Designing a minibinder against a FeoA-like domain

How can a helical binder cover a surface that mixes hydrophobic side chains with exposed polar groups? Burying the hydrocarbon is favorable, but any polar group that loses its water needs a new hydrogen-bond partner. This is the problem posed by a site built mostly from strands and helices on the ferrous iron transporter FeoA-like domain-containing protein from the Terrabacteria group.

Target sequence: MSHAMVVEGARCQSGSAGSSCQPMPLAFLRSGDAAKVVRVRGKGEVHHHLENLGFVEGAAVSVVSEQAGNFIVQVKGANVALDRSVASKIIVA

Starting minibinder, 86 residues: PSMEEIANEASEPKARRLLLLYVRALKVNMEQDKKKGLSMKTAIKDIKNAEKMIGFQLSLVPGAKEALKIMKKIDKQYLKEVKALQ

A model of the two together, with the target as the first chain:
Amino acid sequence: MSHAMVVEGARCQSGSAGSSCQPMPLAFLRSGDAAKVVRVRGKGEVHHHLENLGFVEGAAVSVVSEQAGNFIVQVKGANVALDRSVASKIIVA
Amino acid sequence: PSMEEIANEASEPKARRLLLLYVRALKVNMEQDKKKGLSMKTAIKDIKNAEKMIGFQLSLVPGAKEALKIMKKIDKQYLKEVKALQ
Repeated sequence: MSHAMVVEGARCQSGSAGSSCQPMPLAFLRSGDAAKVVRVRGKGEVHHHLENLGFVEGAAVSVVSEQAGNFIVQVKGANVALDRSVASKIIVA
Repeated sequence: PSMEEIANEASEPKARRLLLLYVRALKVNMEQDKKKGLSMKTAIKDIKNAEKMIGFQLSLVPGAKEALKIMKKIDKQYLKEVKALQ
């Protein structure tokens, strides 16, 4: 068994790129991956800004570019640049 | 100087990385604008949109004041490059 999804919060087995059965941070996606927003973690201004940009439950997001943990993602037809810290607050599935 | 060289003027490492990310975002937006009709109006809109999230992220790290000044220098260089491309 070279790999398996056997624990709570485990990733789906083999599936489409950018798709996940289990919620995970956007920061785990790679260029070309697509997913949907489950929620934005945290409180305060970061949370508010992300929701204003369109990161709300059910929103489609796709990773345009990822380099060294810095992301350019497309949401609601607009490109948004996020560093790893902010990208980790966006939970997708 | 290039937008990347301007971004590298930032002394704080986290701020410098955010400014380089900002340059990447502007370049992605410019390439998309070329397909729709590149103009100074769309370039200014791109700056406003990209500044929203990057400006906020810059406010959370050391050296925010310096980095925001540098971001404005990047804006000027971006508009210069757009004007040259028409």

Nothing here is measured: the structures are predicted, and every effect on binding is computed from the modelled interface.

In the starting model, binder helix 2 lies against target strand residues such as S65, Q67, I72 and N79. Binder helix 3 meets the target's helical V46, H49, L50 and L53, along with the strand from V80 to D83. Each step makes one mutation in the running best, which at first is the starting design.

Step 1. Applied to the running best, M53R is predicted to disfavor binding. The binder's methionine, on helix 3, rests against target L50, L53, V80 and L82. With arginine there is no reliable model of the complex, but a long, charged side chain is plausibly a poor match for such hydrophobic neighbors. The mutation is dropped.

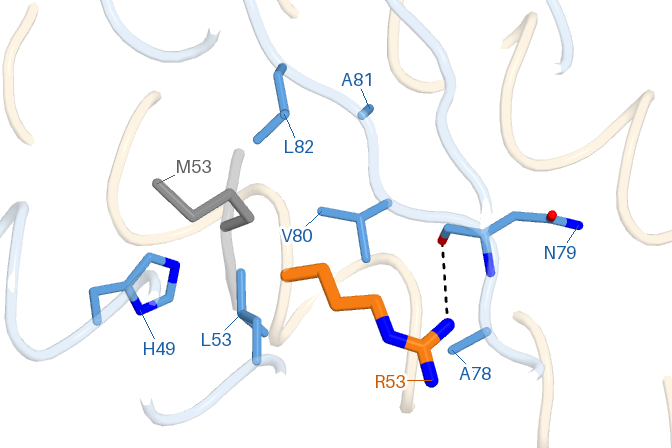
M53R is shown with the old side chain in gray, the new one in orange, and target residues including L53, V80 and L82 in blue. Each close-up shows one of several predicted models, with close polar atoms joined by dashes; the text goes by what most predictions agree on, which may be fewer bonds.

Step 2. The binder is changed by M53L, and what follows is a predicted impairment of binding. Leucine keeps target L50, L53 and L82 but loses V80. Elsewhere, binder N29 gains packing against target N79, while binder L21 parts from target L82. Hydrophobicity alone seems insufficient here, and shape probably matters too. Methionine stays.

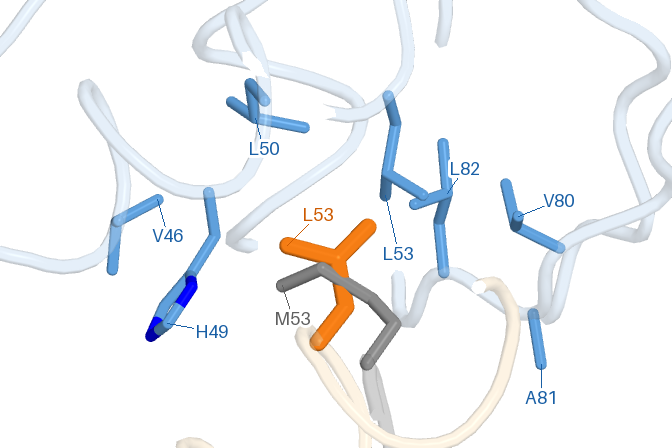
M53L is shown among target L50, L53, V80 and L82.

Step 3. What Q32S does, in the prediction, is sharply reduce binding. Binder Q32, on helix 2, hydrogen-bonds to target N79. The serine variant cannot be placed on the target with confidence; a likely reason is that serine, though polar, is too short to span the same gap. The starting design remains the running best.

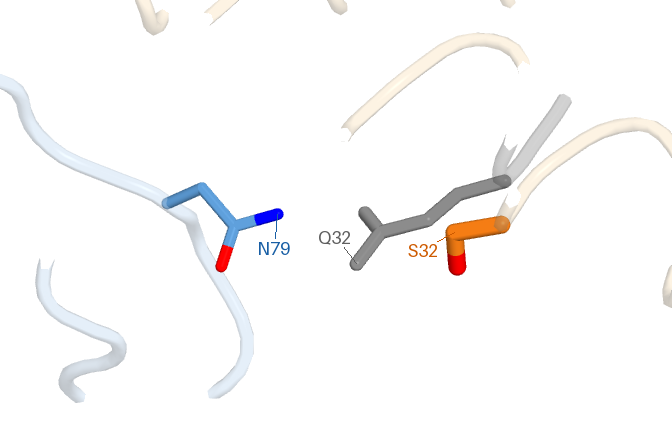
Q32S is shown beside target N79.

Step 4. Introducing L60V into the binder lowers its predicted affinity for the target. The leucine, on helix 3, only grazes target V46, and the shorter valine makes no lasting contact with the target. So small a change in contact does not readily explain the result. Leucine is kept.

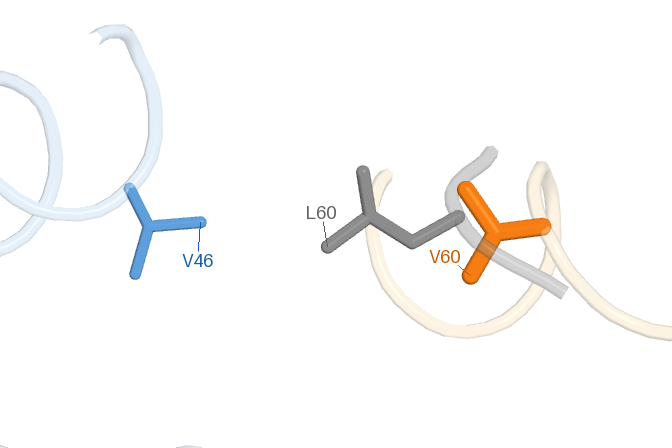
L60V is drawn with target V46.

Step 5. Should Q32E be adopted, the target is expected to be held more weakly. Glutamate has nearly the shape of glutamine and still hydrogen-bonds to target N79, so the contacts alone do not explain the loss. A charge may cost more to strip of water than a neutral amide does. Glutamine stays.

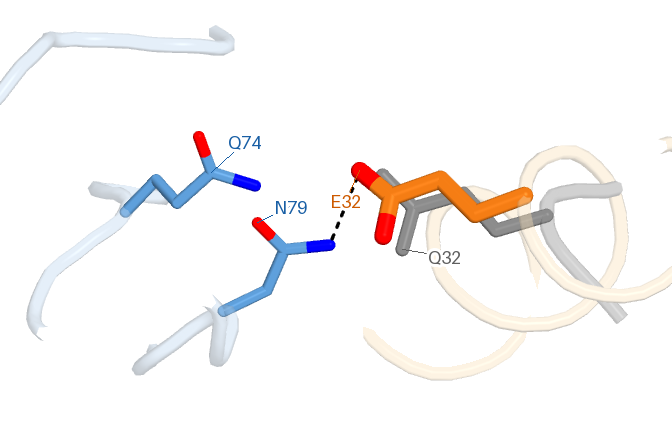
Q32E appears with target Q74 and N79.

Step 6. Applied to the running best, F56T strongly disfavors predicted binding. The phenylalanine on binder helix 3 lies against E45, V46 and H49 of the target. Threonine leaves the binding geometry uncertain, presumably because so small a side chain cannot replace the broad surface of the ring. The mutation is set aside.

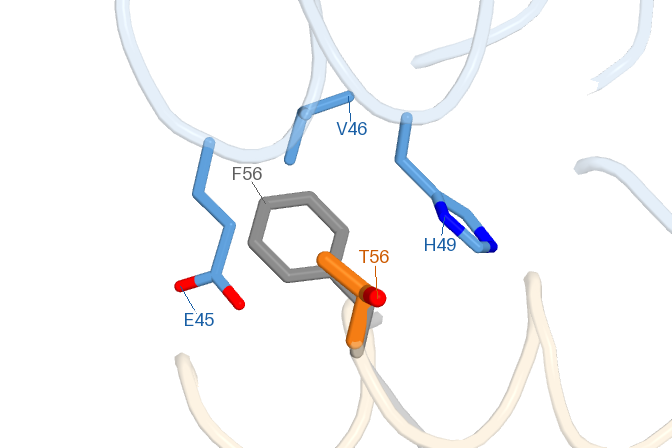
F56T is shown with target E45, V46 and H49.

Step 7. The binder is changed by I54D, and the computed result is a severe impairment of binding. Binder I54, on helix 3, touches target A81, and no dependable complex emerges with aspartate. Placing a carboxylate beside an alanine methyl group probably costs hydration and returns little. Isoleucine is retained.

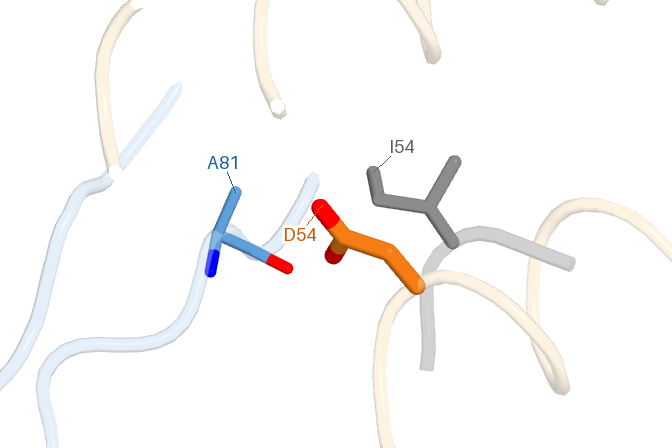
I54D is shown next to target A81.

Step 8. What R24L does is greatly reduce predicted binding. Arginine, on binder helix 2, hydrogen-bonds to target S65 and Q67 and also lies against Q67 and I72. The leucine variant has no trustworthy placement. Leucine offers hydrocarbon but neither the reach nor the hydrogen-bond donors of arginine, which may account for the loss. Arginine stays.

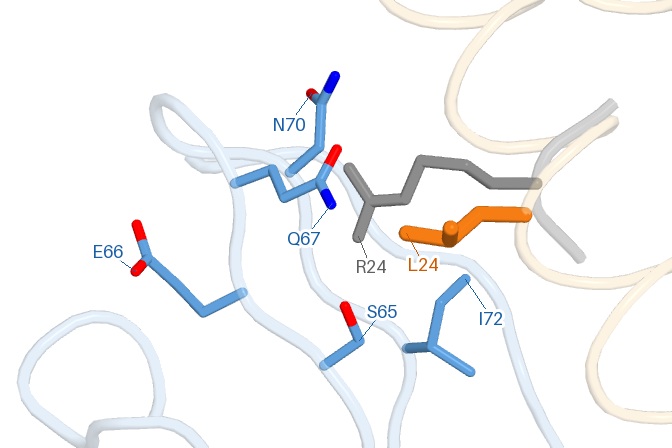
R24L is drawn with target S65, Q67, N70 and I72.

Step 9. Introducing R24A into the binder lowers its computed affinity by a wide margin. Alanine removes most of the side chain that meets target S65, Q67 and I72, and again the complex is uncertain. Together with step 8, this suggests that the trouble is the absence of arginine's interactions, more than any clash from leucine. The running best is unchanged.

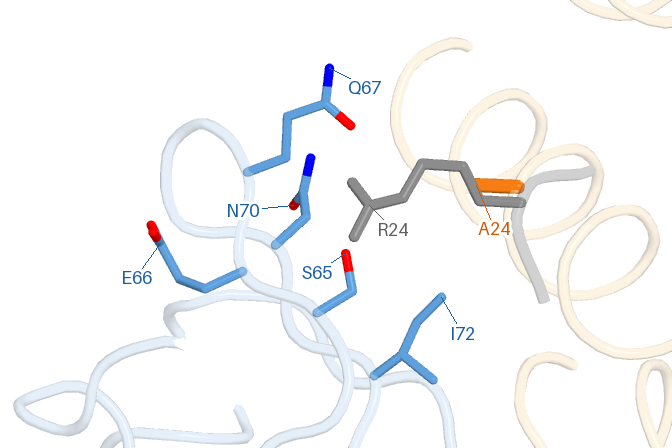
R24A is drawn with target S65, Q67, N70 and I72.

Step 10. Should M53V be adopted, the target is predicted to be held much more tightly. Valine keeps target L53 and V80 while giving up L50 and L82. The gains appear on binder helix 2: A25 meets target V80, V28 meets target N79, and N29 hydrogen-bonds to the N79 backbone. One reading is that a compact residue lets the neighboring helix settle onto the strand in a way that methionine, leucine and arginine do not. M53V is carried forward in the new running best.

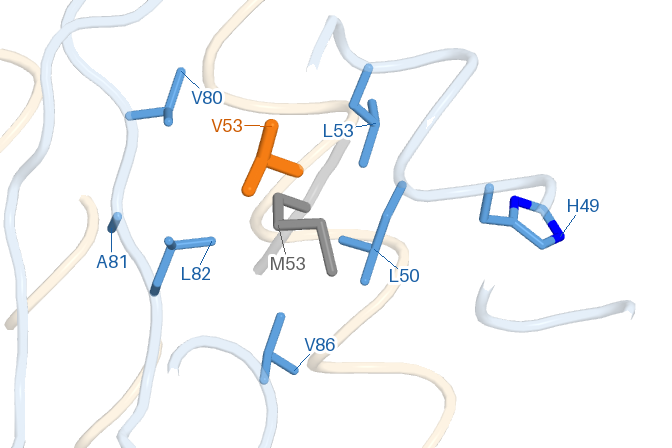
M53V is shown among target L50, L53, V80 and L82.

Step 11. Applied to the running best, N49D is about binding-neutral in the model. Asparagine and aspartate at this helix 3 position both rest against target A78. They are similar in size, and the contact seems indifferent to the added charge. The mutation is not carried forward.

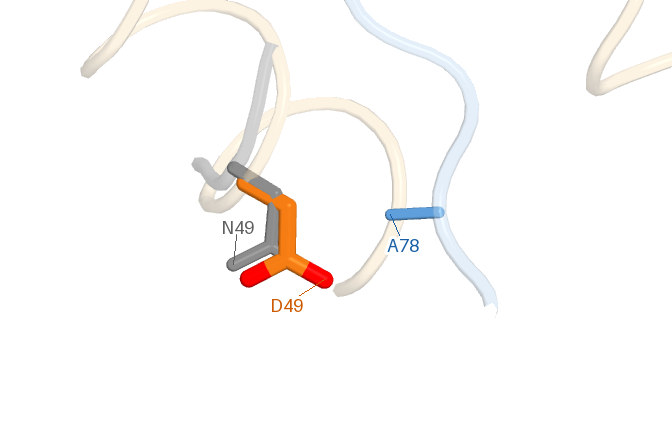
N49D appears beside target A78.

Step 12. The binder is changed by K52W, and a large predicted impairment follows. Lysine, on helix 3, touches target L53, and tryptophan adds target H49 and N52. Binder R24 also gains packing on target Q67, but binder A25, V28 and N29 lose theirs on target V80, V64 and N79, respectively. The bulky ring may win its local contacts at the expense of the fit along helix 2. Lysine stays.

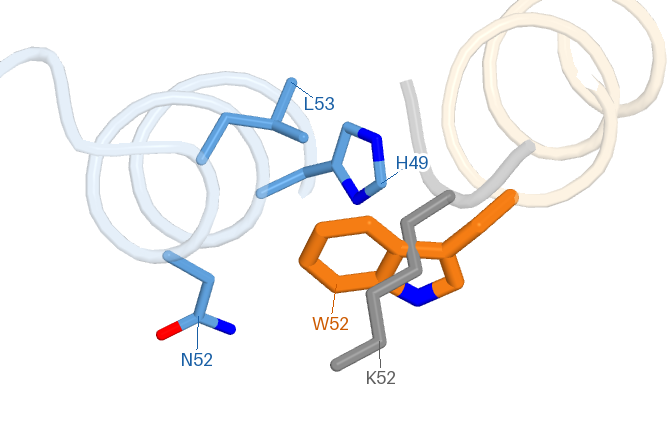
K52W is shown with target H49, N52 and L53.

Step 13. What A25G does is reduce modelled binding. The binder's alanine sits against target I72 and V80, whereas glycine only brushes I72. Binder R24 also loses target I72, although binder L21 gains target D83. Removing the methyl group probably loosens the packing, and glycine tends to destabilize helices as well. Alanine is kept.

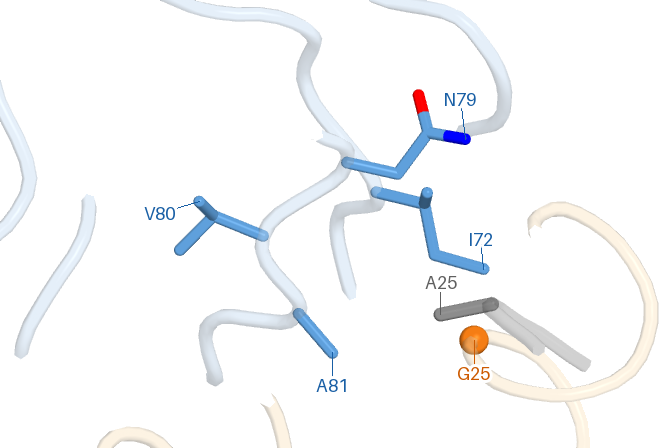
A25G is drawn with target I72, N79, V80 and A81.

Step 14. Introducing A50W into the binder steeply lowers its predicted affinity. Alanine, on helix 3, makes only glancing contact with target N79 and V80, and the tryptophan variant yields no convincing bound arrangement. Light contact need not mean spare room, and an indole ring probably does not fit here. The mutation is dropped.

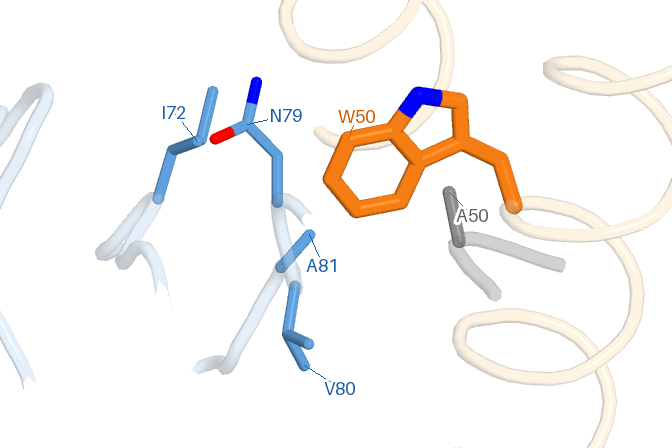
A50W is shown with target I72, N79, V80 and A81.

Step 15. Should N49Q be adopted, the target is expected to be held more tightly. Glutamine keeps the contact with target A78 and adds a hydrogen bond to the backbone of target L53, while binder K52 loses its contact with that leucine. The extra methylene apparently brings the amide to a partner that the shorter asparagine and aspartate do not engage. N49Q joins M53V in the running best.

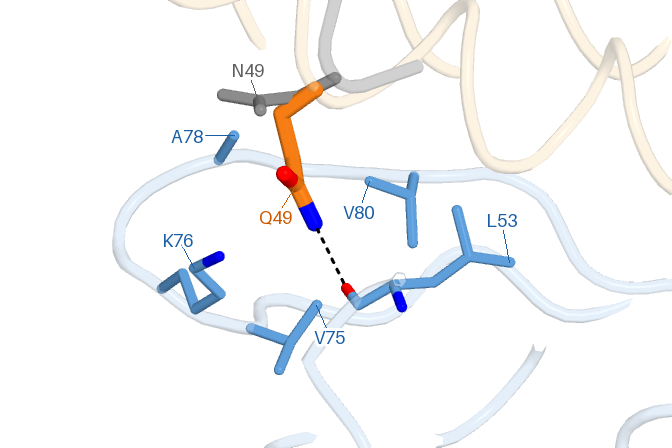
N49Q appears with target L53, K76 and A78.

Step 16. Applied to the running best, I54W is computed to disfavor binding heavily. In this design the binder's isoleucine just skims target A81, and with tryptophan the complex cannot be modelled reliably. Crowding is a likely cause. Taken with step 7, the position seems to accept neither a negative charge nor much added bulk. Isoleucine stays.

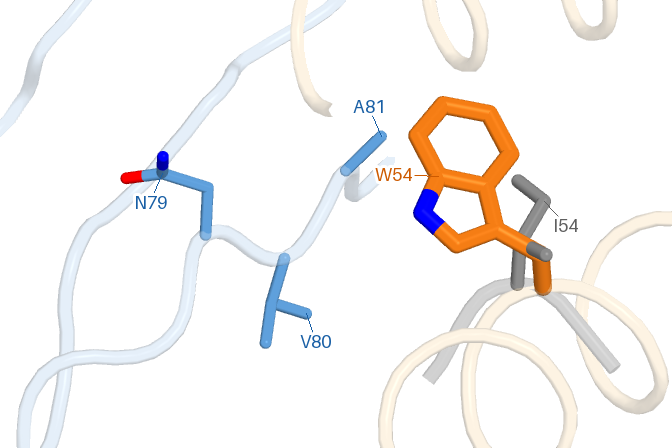
I54W is drawn with target N79, V80 and A81.

Step 17. The binder is changed by A25M, with essentially no net effect on predicted binding. Methionine keeps target V80 and A81 but loses I72. Binder L21, K52 and V53 gain contacts with target L82, L53 and A81, respectively. Against that, binder V28 and N29 stop packing against target N79, and N29 loses its bond to that residue's backbone. Gains and losses appear to cancel, and alanine is retained.

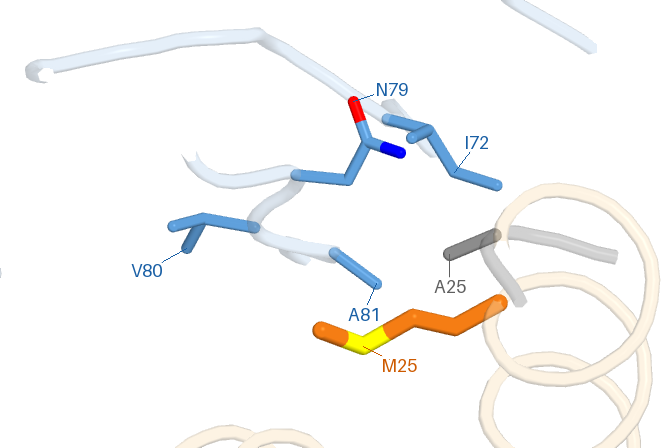
A25M is shown among target I72, N79, V80 and A81.

Step 18. What L21N does is boost predicted binding. Asparagine, on helix 2, preserves leucine's contacts with target N70 and A81 and adds a hydrogen bond to the backbone of target F71. Nearby, binder R24 gains one to the backbone of target N70. The amide probably helps by satisfying a backbone group that leucine cannot pair with. L21N is carried forward with M53V and N49Q.

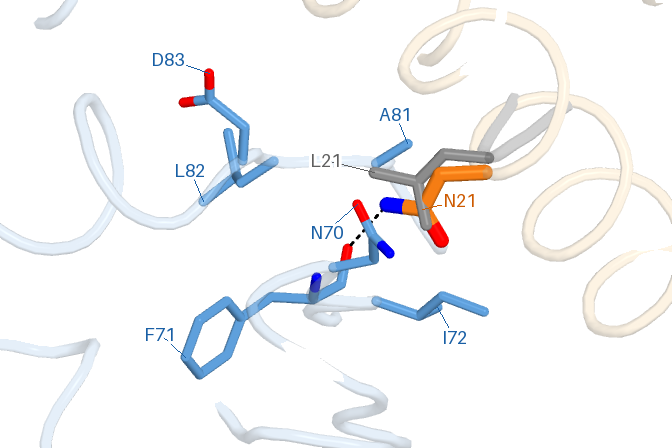
L21N is shown with target N70, F71 and A81.

Step 19. Introducing L18V into the binder greatly lowers its expected affinity. Leucine, on helix 2, lies against target D83, while valine keeps no steady hold on the target. Binder N21 also loses its bond to the target F71 backbone, which suggests that leucine helps position this stretch of helix. Leucine stays.

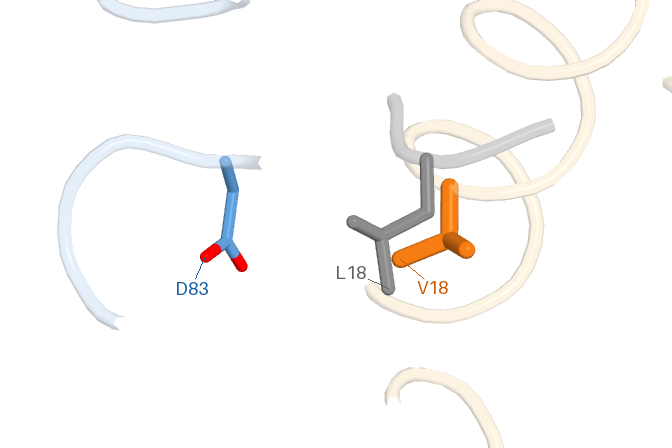
L18V is drawn beside target D83.

The best design overall carries L21N, N49Q and M53V. It is predicted to bind far better than the starting design, and its interface is modelled with confidence.

Final sequence: PSMEEIANEASEPKARRLLLNYVRALKVNMEQDKKKGLSMKTAIKDIKQAEKVIGFQLSLVPGAKEALKIMKKIDKQYLKEVKALQ

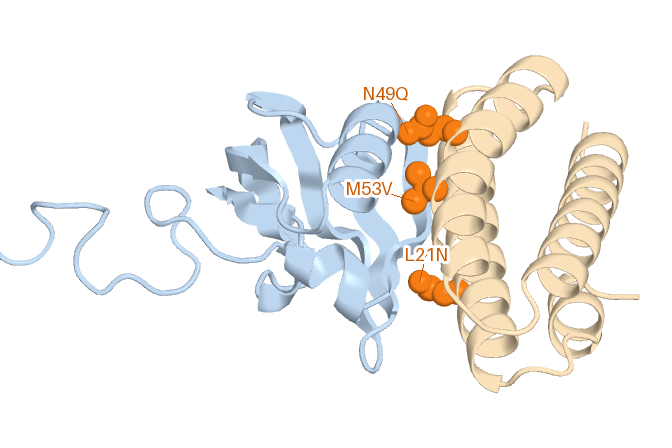
The whole final complex is shown with the target in pale blue, the binder in pale orange, and the side chains that differ from the start as orange spheres.

What, then, does this target want from a binder? Along binder helix 2, the predictions favor polar side chains that reach partners on the target's strands: asparagine at 21 for the F71 backbone, arginine at 24 for S65, Q67 and the N70 backbone, and neutral glutamine at 32 for N79. Nonpolar packing supports them, with leucine at 18 against target D83 and alanine at 25 against target I72, V80 and A81. Methionine is tolerated at 25 but brings no gain.

Along binder helix 3, the predictions favor a compact valine at 53 against target L53 and V80, glutamine at 49 to reach the target L53 backbone, and a broad phenylalanine at 56 over target V46, H49, L50 and L53. Binder N29 hydrogen-bonds to target N79, and binder Q57 to the backbones of target A81 and D83, though no mutation tests their importance.

The predictions argue against shortening the binder's side chains at 18, 24, 32, 56 or 60, against glycine at 25, and against tryptophan at 50, 52 or 54. They also disfavor a negative charge at 32 or 54 and a longer side chain at 53, whether charged or hydrophobic. Overall, they favor a close, uncrowded fit in which well-placed amides pair with the target's exposed backbone.